# Designing a minibinder against a TNT domain-containing protein

The target is a TNT domain-containing protein from Pseudomonadota.

Target sequence, possibly a single domain of the protein: MEGKVQEDLGIWPPNNGAYGPVEKVTLKPDDFVDRYGTPKGTFISPEGVLFEERALPSSSLNAPYNVYEILKPIEDVSKAKALPWFGQPGQGTQYKLSKPVQWYLDNGYLKEVTR

Starting binder sequence: MSMEEIERKLKELEKLMEELEKKFPDSKFAKDILKYAREFVREARKSRKLLWQDFFEMKEVLKEAIKEN

Folding the sequences together gives this model.
Amino acid sequence: MEGKVQEDLGIWPPNNGAYGPVEKVTLKPDDFVDRYGTPKGTFISPEGVLFEERALPSSSLNAPYNVYEILKPIEDVSKAKALPWFGQPGQGTQYKLSKPVQWYLDNGYLKEVTR
Amino acid sequence: MSMEEIERKLKELEKLMEELEKKFPDSKFAKDILKYAREFVREARKSRKLLWQDFFEMKEVLKEAIKEN
């Protein structure tokens, strides 16, 4: 109930959804990440993090889902656990990029993977 | 989301885009962000669709760029 109200009112979690410490990391080539959402957004996770662990609004299940392969090191990435929000348990690893996913696709840092 | 609400949110982004461009007119990072933000706004108006997850994420990119760059 609380999570549906948060989604209906557009109440986004504080601190970009980070729960606990935020670490700046570099993502490595040959790793895979995924995202529920269009490439216009900035949040990705290691491939396979469960939807409910990402603490996204339930409407994000209807958003595109894509897997990306990392082709070049991606610097300045904020790594954190997802804050429980939208009625979801959260605590899965999230990466926040400093640019939209589409930028990384256009510049050869990521490529979409067909599963 | 209603068309009225979508337009209100897109105008909020455009205000941030103007602020970013004014503050850092010669920054490649800012120019790159502005390119994708303009396309975001254009596509949302054309499609009459705005995923508010994407809106929030774009808003935060613009706000951080204004603060840092």

All structures and binding outcomes here are predicted by computation rather than measured.

## Trial 1: E57->D

The replacement E57->D, in the binder's third helix, leaves computed binding about the same. Glutamate forms a salt bridge with target R35, rests against G41 and F43, and hydrogen-bonds to the backbone of T42 and F43. The shorter aspartate keeps only the R35 and G41 contacts, and binder D54 loses its own bridge to R35. The retained negative charge may be why these losses are tolerated. The starting design remains the current lead.

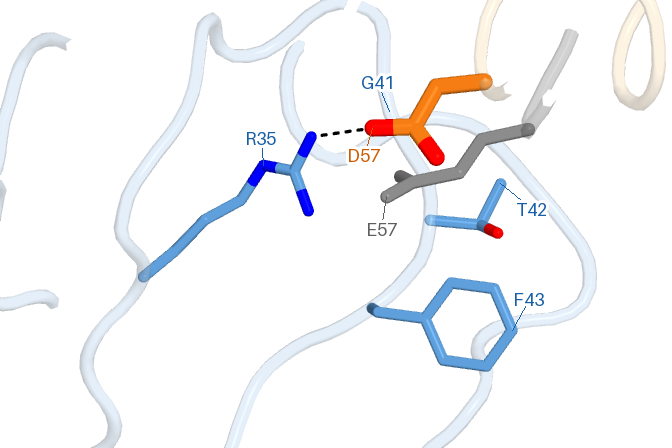
E57->D, with the old side chain in gray, the new one in orange, and target R35, G41, T42 and F43 in blue. Each close-up shows one of several predicted models, with close polar atoms joined by dashes; a bond that most other predictions lack is treated as absent in the text.

## Trial 2: W52->L

Predicted affinity rises with W52->L, at the start of helix 3, and this variant becomes the current lead. Tryptophan lies against target E7, G10 and W12. Leucine keeps only W12, while binder E60 gains a contact with target N16. A smaller hydrophobic side chain may let the helix settle more comfortably, even though it covers less of the target.

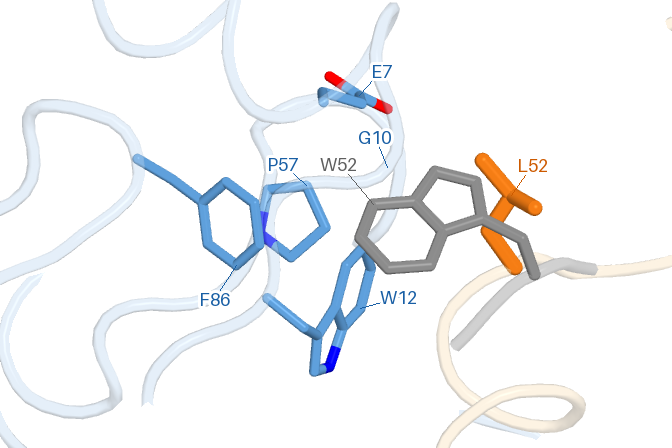
W52->L beside target E7, G10, W12, P57 and F86.

## Trial 3: L52->A

Trimming the same position further, L52->A, sends computed binding down, so leucine stays. Alanine hardly reaches target W12, and the contacts of binder F56 with target G10 and binder E60 with target N16 disappear. Together with the previous trial, this suggests that a medium-sized side chain suits the site.

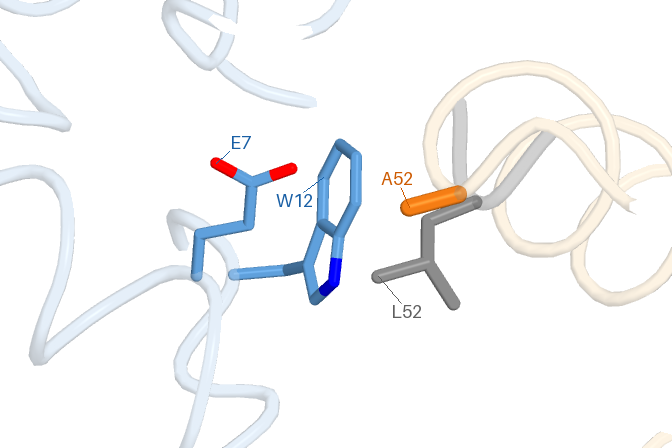
L52->A beside target E7 and W12.

## Trial 4: D32->E and F56->Q

Combining D32->E in helix 2 with F56->Q in helix 3 is predicted to be advantageous, and both enter the current lead. Binder D32 touches and hydrogen-bonds to target W103, whereas glutamate only grazes K99 and W103. At binder position 56, glutamine keeps phenylalanine's contact with target W12 but not with G10. Binder E60 also leaves target N16. These mostly lost contacts do not explain the gain, and neither replacement can be credited alone.

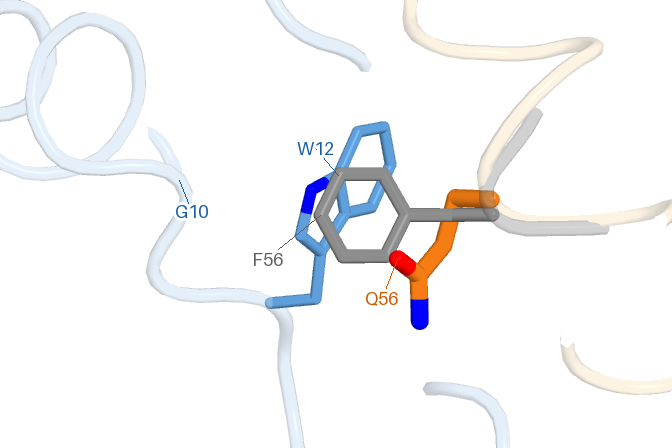
F56->Q beside target G10 and W12.

## Trial 5: Q53->N and Q56->V

With Q53->N and Q56->V, both in helix 3, predicted affinity falls, and the pair is dropped. Binder Q53 hydrogen-bonds to target S60 and the backbone of target Y36, and leans on target L56. Asparagine, one carbon shorter, trades these for contact with target P57. Valine still meets target W12.

Elsewhere, binder L52 and E60 pick up target W12 and N16, respectively, but binder Y36 loses target P100, binder V61 loses target T42, and binder E64 loses a hydrogen bond to target N16. The missing Q53 bonds are a plausible cause, though the trial does not isolate them.

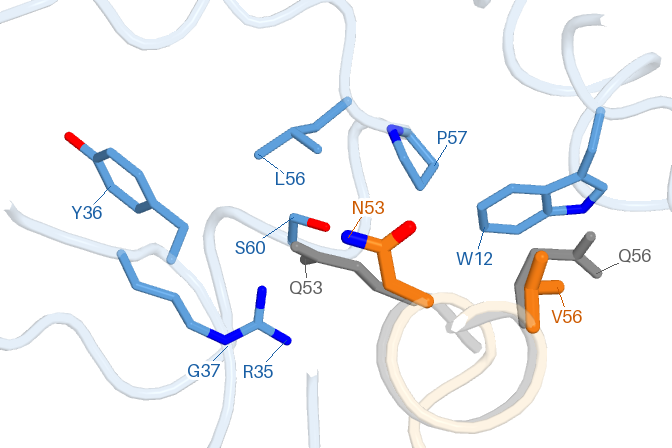
Q53->N and Q56->V among target W12, Y36, L56, P57 and S60.

## Trial 6: I33->V

Computed binding goes down with I33->V in helix 2. Isoleucine rests on target K99, while valine, smaller by a methyl group, makes no lasting contact with the target. Lysine's long hydrocarbon stem offers a packing surface, and reaching it seems to take the extra length. The current lead keeps I33.

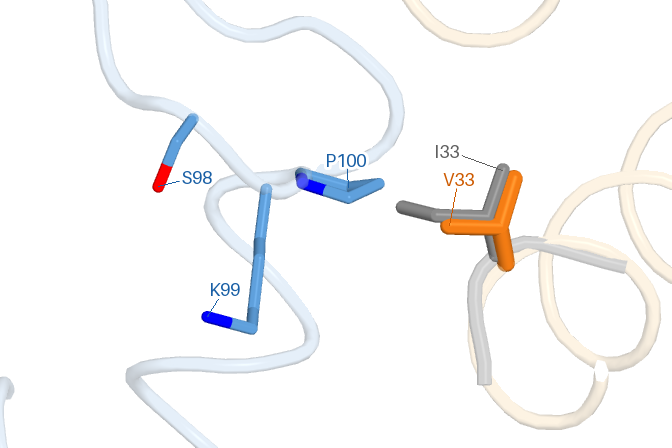
I33->V beside target S98, K99 and P100.

## Trial 7: E57->F

The replacement E57->F is predicted to be severely damaging and is not kept. The binder can no longer be placed reliably on the target, so its new contacts are unknown. Phenylalanine's side chain can neither pair with target R35 nor hydrogen-bond to the T42 and F43 backbone. Since aspartate is tolerated here, lost charge, added bulk or both are likely responsible.

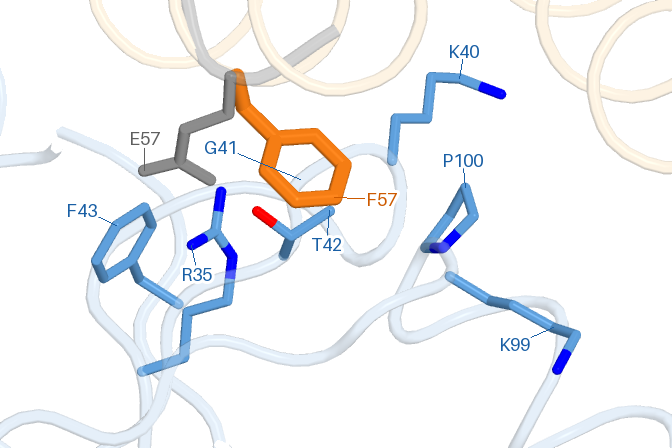
E57->F, overlaid on the earlier design's pose, near target R35, G41, T42 and F43.

## Trial 8: Q53->K

Predicted affinity falls steeply with Q53->K, and glutamine stays. No dependable bound arrangement emerges. Glutamine's neutral amide, which links to target S60 and the target Y36 backbone, can both donate and accept hydrogen bonds. Lysine is longer, charged and only a donor, which probably makes it a poor match for those partners.

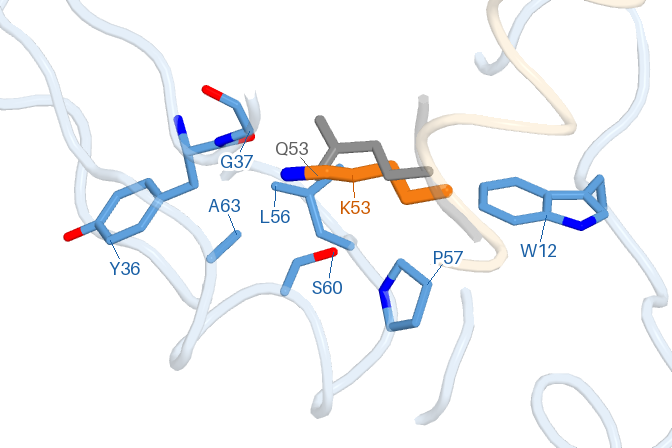
Q53->K, overlaid on the earlier design's pose, near target W12, Y36, L56 and S60.

## Trial 9: Q53->Y and D54->S

The neighboring helix 3 replacements Q53->Y and D54->S bring computed binding down sharply, and neither is retained. In the current lead, D54 forms a salt bridge with target R35 and sits against T38, hydrogen-bonding to its side chain and backbone. The variant's placement is uncertain, but serine lacks the charge, and tyrosine may be too large for the space Q53 occupies. Either could account for the loss.

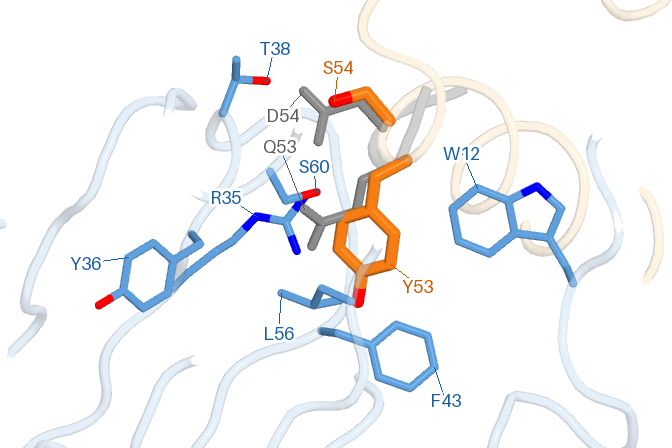
Q53->Y and D54->S, overlaid on the earlier design's pose, near target R35, Y36, T38, L56 and S60.

## Trial 10: Q53->L

On its own, Q53->L is predicted to be highly damaging, leaving the current lead unchanged. Leucine nestles against target W12 and L56, but its nonpolar side chain gives up the hydrogen bonds to target Y36 and S60. A new hydrogen bond from binder E32 to target W103 does not compensate. The inference is that position 53 needs well-placed polar atoms as well as a suitable size.

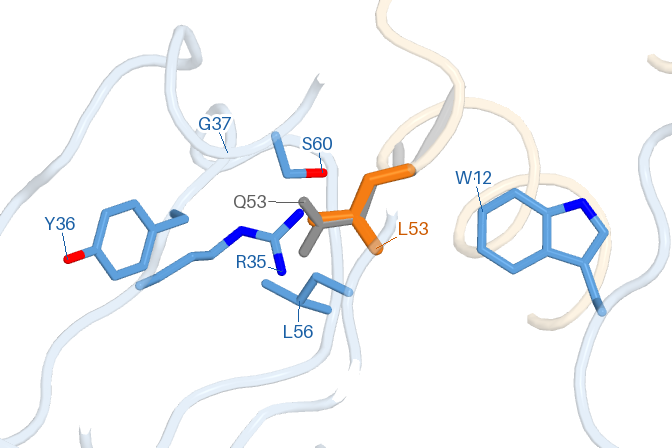
Q53->L among target W12, Y36, L56 and S60.

## Trial 11: D54->Y and E57->G

Pairing D54->Y with E57->G causes a large fall in predicted affinity, and both are discarded. The variant has no trustworthy position on the target. Both carboxylates that pair with target R35 are gone, along with the side chains that hydrogen-bond to target T38, T42 and F43. Glycine also tends to destabilize helices, and tyrosine may crowd the site, but these effects cannot be separated.

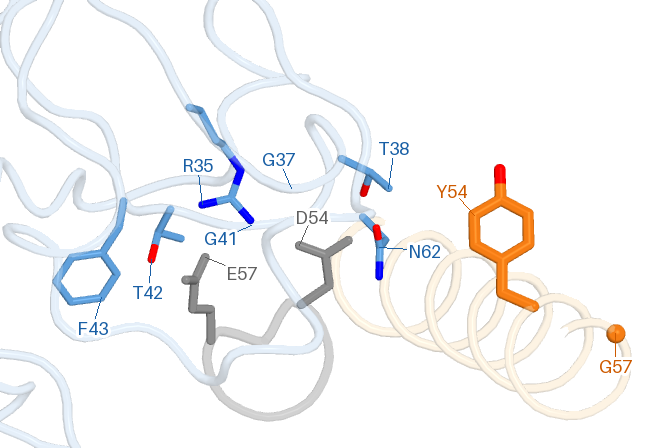
D54->Y and E57->G, overlaid on the earlier design's pose, near target R35, T38, T42 and F43.

## Trial 12: V61->A

Farther along helix 3, V61->A is predicted to be tolerated, with no clear change either way. Valine contacts target T42, which alanine only brushes, and binder E32 gains contact with target W103. The valine contact appears to contribute little. With nothing gained overall, the current lead keeps V61.

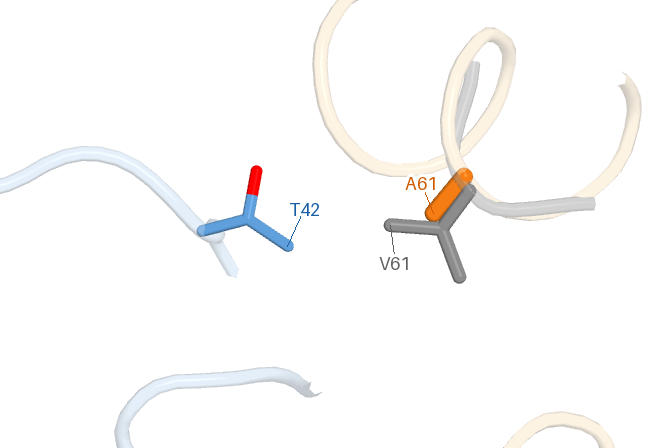
V61->A beside target T42.

## Trial 13: D54->T

Computed binding goes far down with D54->T, so aspartate stays. The prediction cannot settle on how this variant sits. Threonine can hydrogen-bond, but it is branched and neutral, and cannot reproduce the salt bridge to target R35. This single replacement shows that D54 matters in its own right, probably because its carboxylate engages target R35 and T38 together.

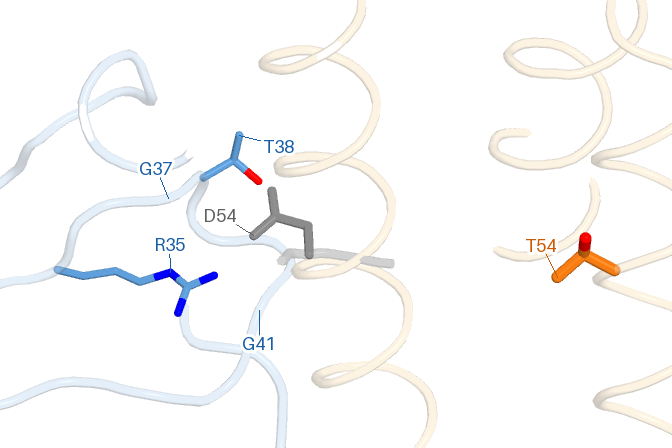
D54->T, overlaid on the earlier design's pose, near target R35, G37, T38 and G41.

## Trial 14: E43->K and L51->D

When E43->K in helix 2 accompanies L51->D in the loop before helix 3, predicted affinity falls heavily, and the pair is set aside. In the current lead, E43 forms a salt bridge with target K40, and L51 touches target A63. The variant yields no reliable complex. Lysine would bring like charges together, and aspartate would put a charge against a nonpolar surface, so either may contribute.

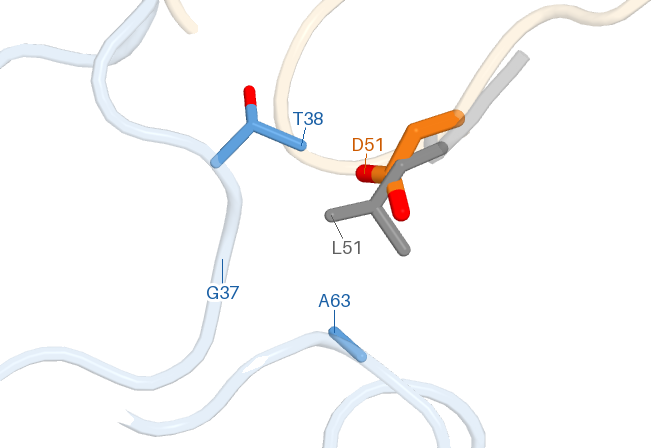
L51->D near target G37, T38 and A63.

## Trial 15: Y36->F and E57->Q

Together, Y36->F in helix 2 and E57->Q in helix 3 are predicted to be very damaging, and neither is carried forward. Binder Y36 lies against target P100, Q102 and W103 and hydrogen-bonds to D106, using a hydroxyl that phenylalanine lacks. Glutamine preserves the shape of binder E57 but removes the charge facing target R35. The bound geometry becomes uncertain, and although lost charge fits the other results at position 57, the hydroxyl may matter too.

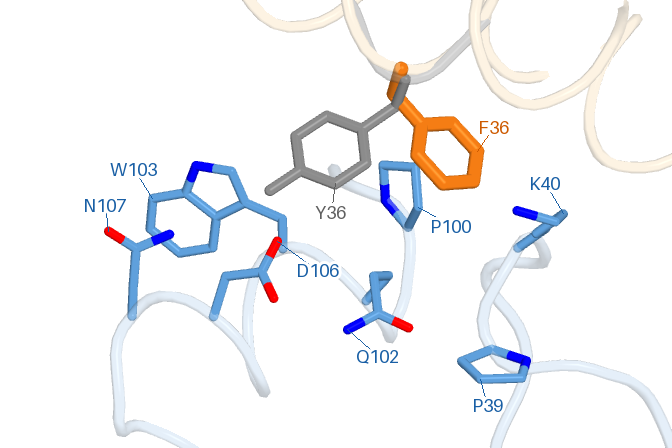
Y36->F, overlaid on the earlier design's pose, near target P100, Q102, W103 and D106.

## Trial 16: L51->Y

The loop replacement L51->Y makes predicted affinity rise greatly and joins the current lead. Leucine touches only target A63, while tyrosine extends across T38, A63 and P64. Its broad ring plausibly covers this patch better, and aromatic rings often pack well against proline.

The surrounding interface shifts too, which may contribute. Binder E39 gains a salt bridge to target K40, binder L52 reaches target E7, and binder Q53 exchanges target L56 for G37. Binder V61 loses target T42.

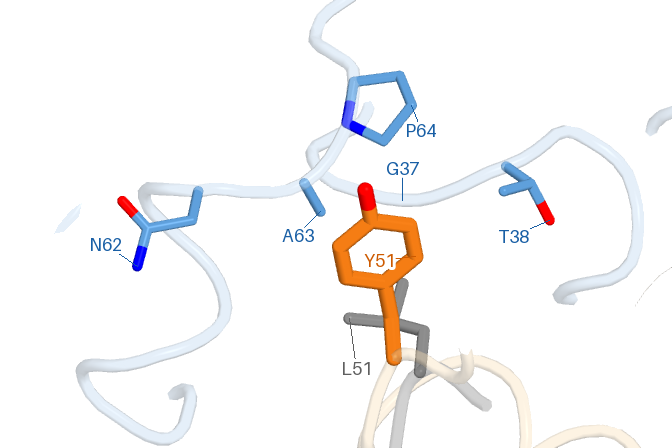
L51->Y among target G37, T38, N62, A63 and P64.

## Trial 17: F29->D

With F29->D in helix 2, computed binding goes down, and phenylalanine is kept. Its ring rests on target K99, whereas aspartate finds no stable partner despite its complementary charge. Binder Y36 also loses packing against target P100 and D106, and binder E39 loses its bridge to target K40. Binder E32 and Q53 gain contact with target W103 and L56, respectively, without making up the difference. As with I33, nonpolar packing seems to suit the surface around target K99.

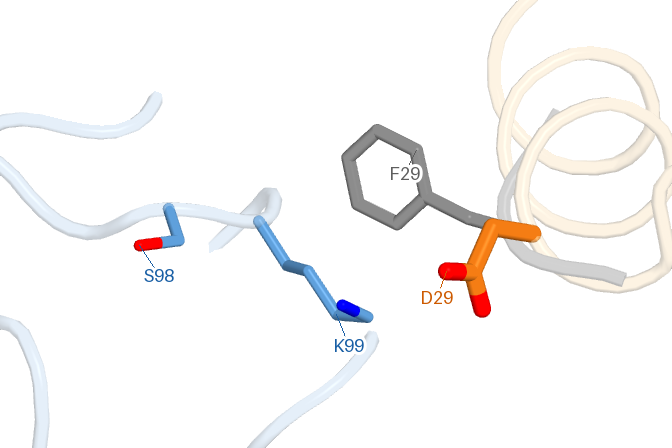
F29->D beside target S98 and K99.

## The resulting design

The best design overall comes from trial 16 and carries D32->E, L51->Y, W52->L and F56->Q. Its computed binding is far above that of the starting design, and its interface is predicted with confidence.

Final binder sequence: MSMEEIERKLKELEKLMEELEKKFPDSKFAKEILKYAREFVREARKSRKLYLQDFQEMKEVLKEAIKEN

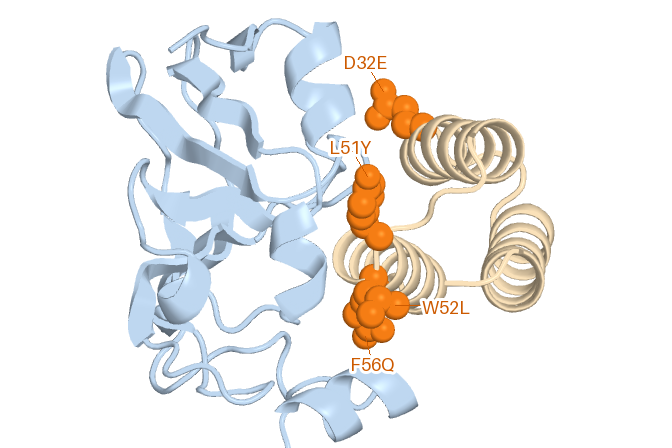
The whole final complex, with the target in pale blue, the binder in pale orange, and side chains that differ from the start as orange spheres.

## What this target wants from a binder

The predictions favor a precise polar core on binder helix 3. Position 53 prefers glutamine, whose amide reaches target S60 and the target Y36 backbone. Position 54 prefers aspartate, engaging target R35 and T38. Position 57 calls for another carboxylate facing R35: glutamate also bonds to the target backbone at T42 and F43, though aspartate is tolerated.

Around this core, the predictions favor tyrosine at binder position 51 over target T38, A63 and P64, a medium-sized hydrophobic residue such as leucine at 52, and nonpolar F29 and I33 near target K99. Binder Y36 hydrogen-bonds to target D106, and binder E39 and E43 pair with target K40, although no trial isolates their value. Binder E32 and Q56 are supported only as a pair, while position 61 accepts valine or alanine.

The predictions argue against removing the negative charge at 54 or 57, exchanging the amide at 53 for a nonpolar or positive group, shortening I33 or L52, and replacing the ring at 29 with aspartate.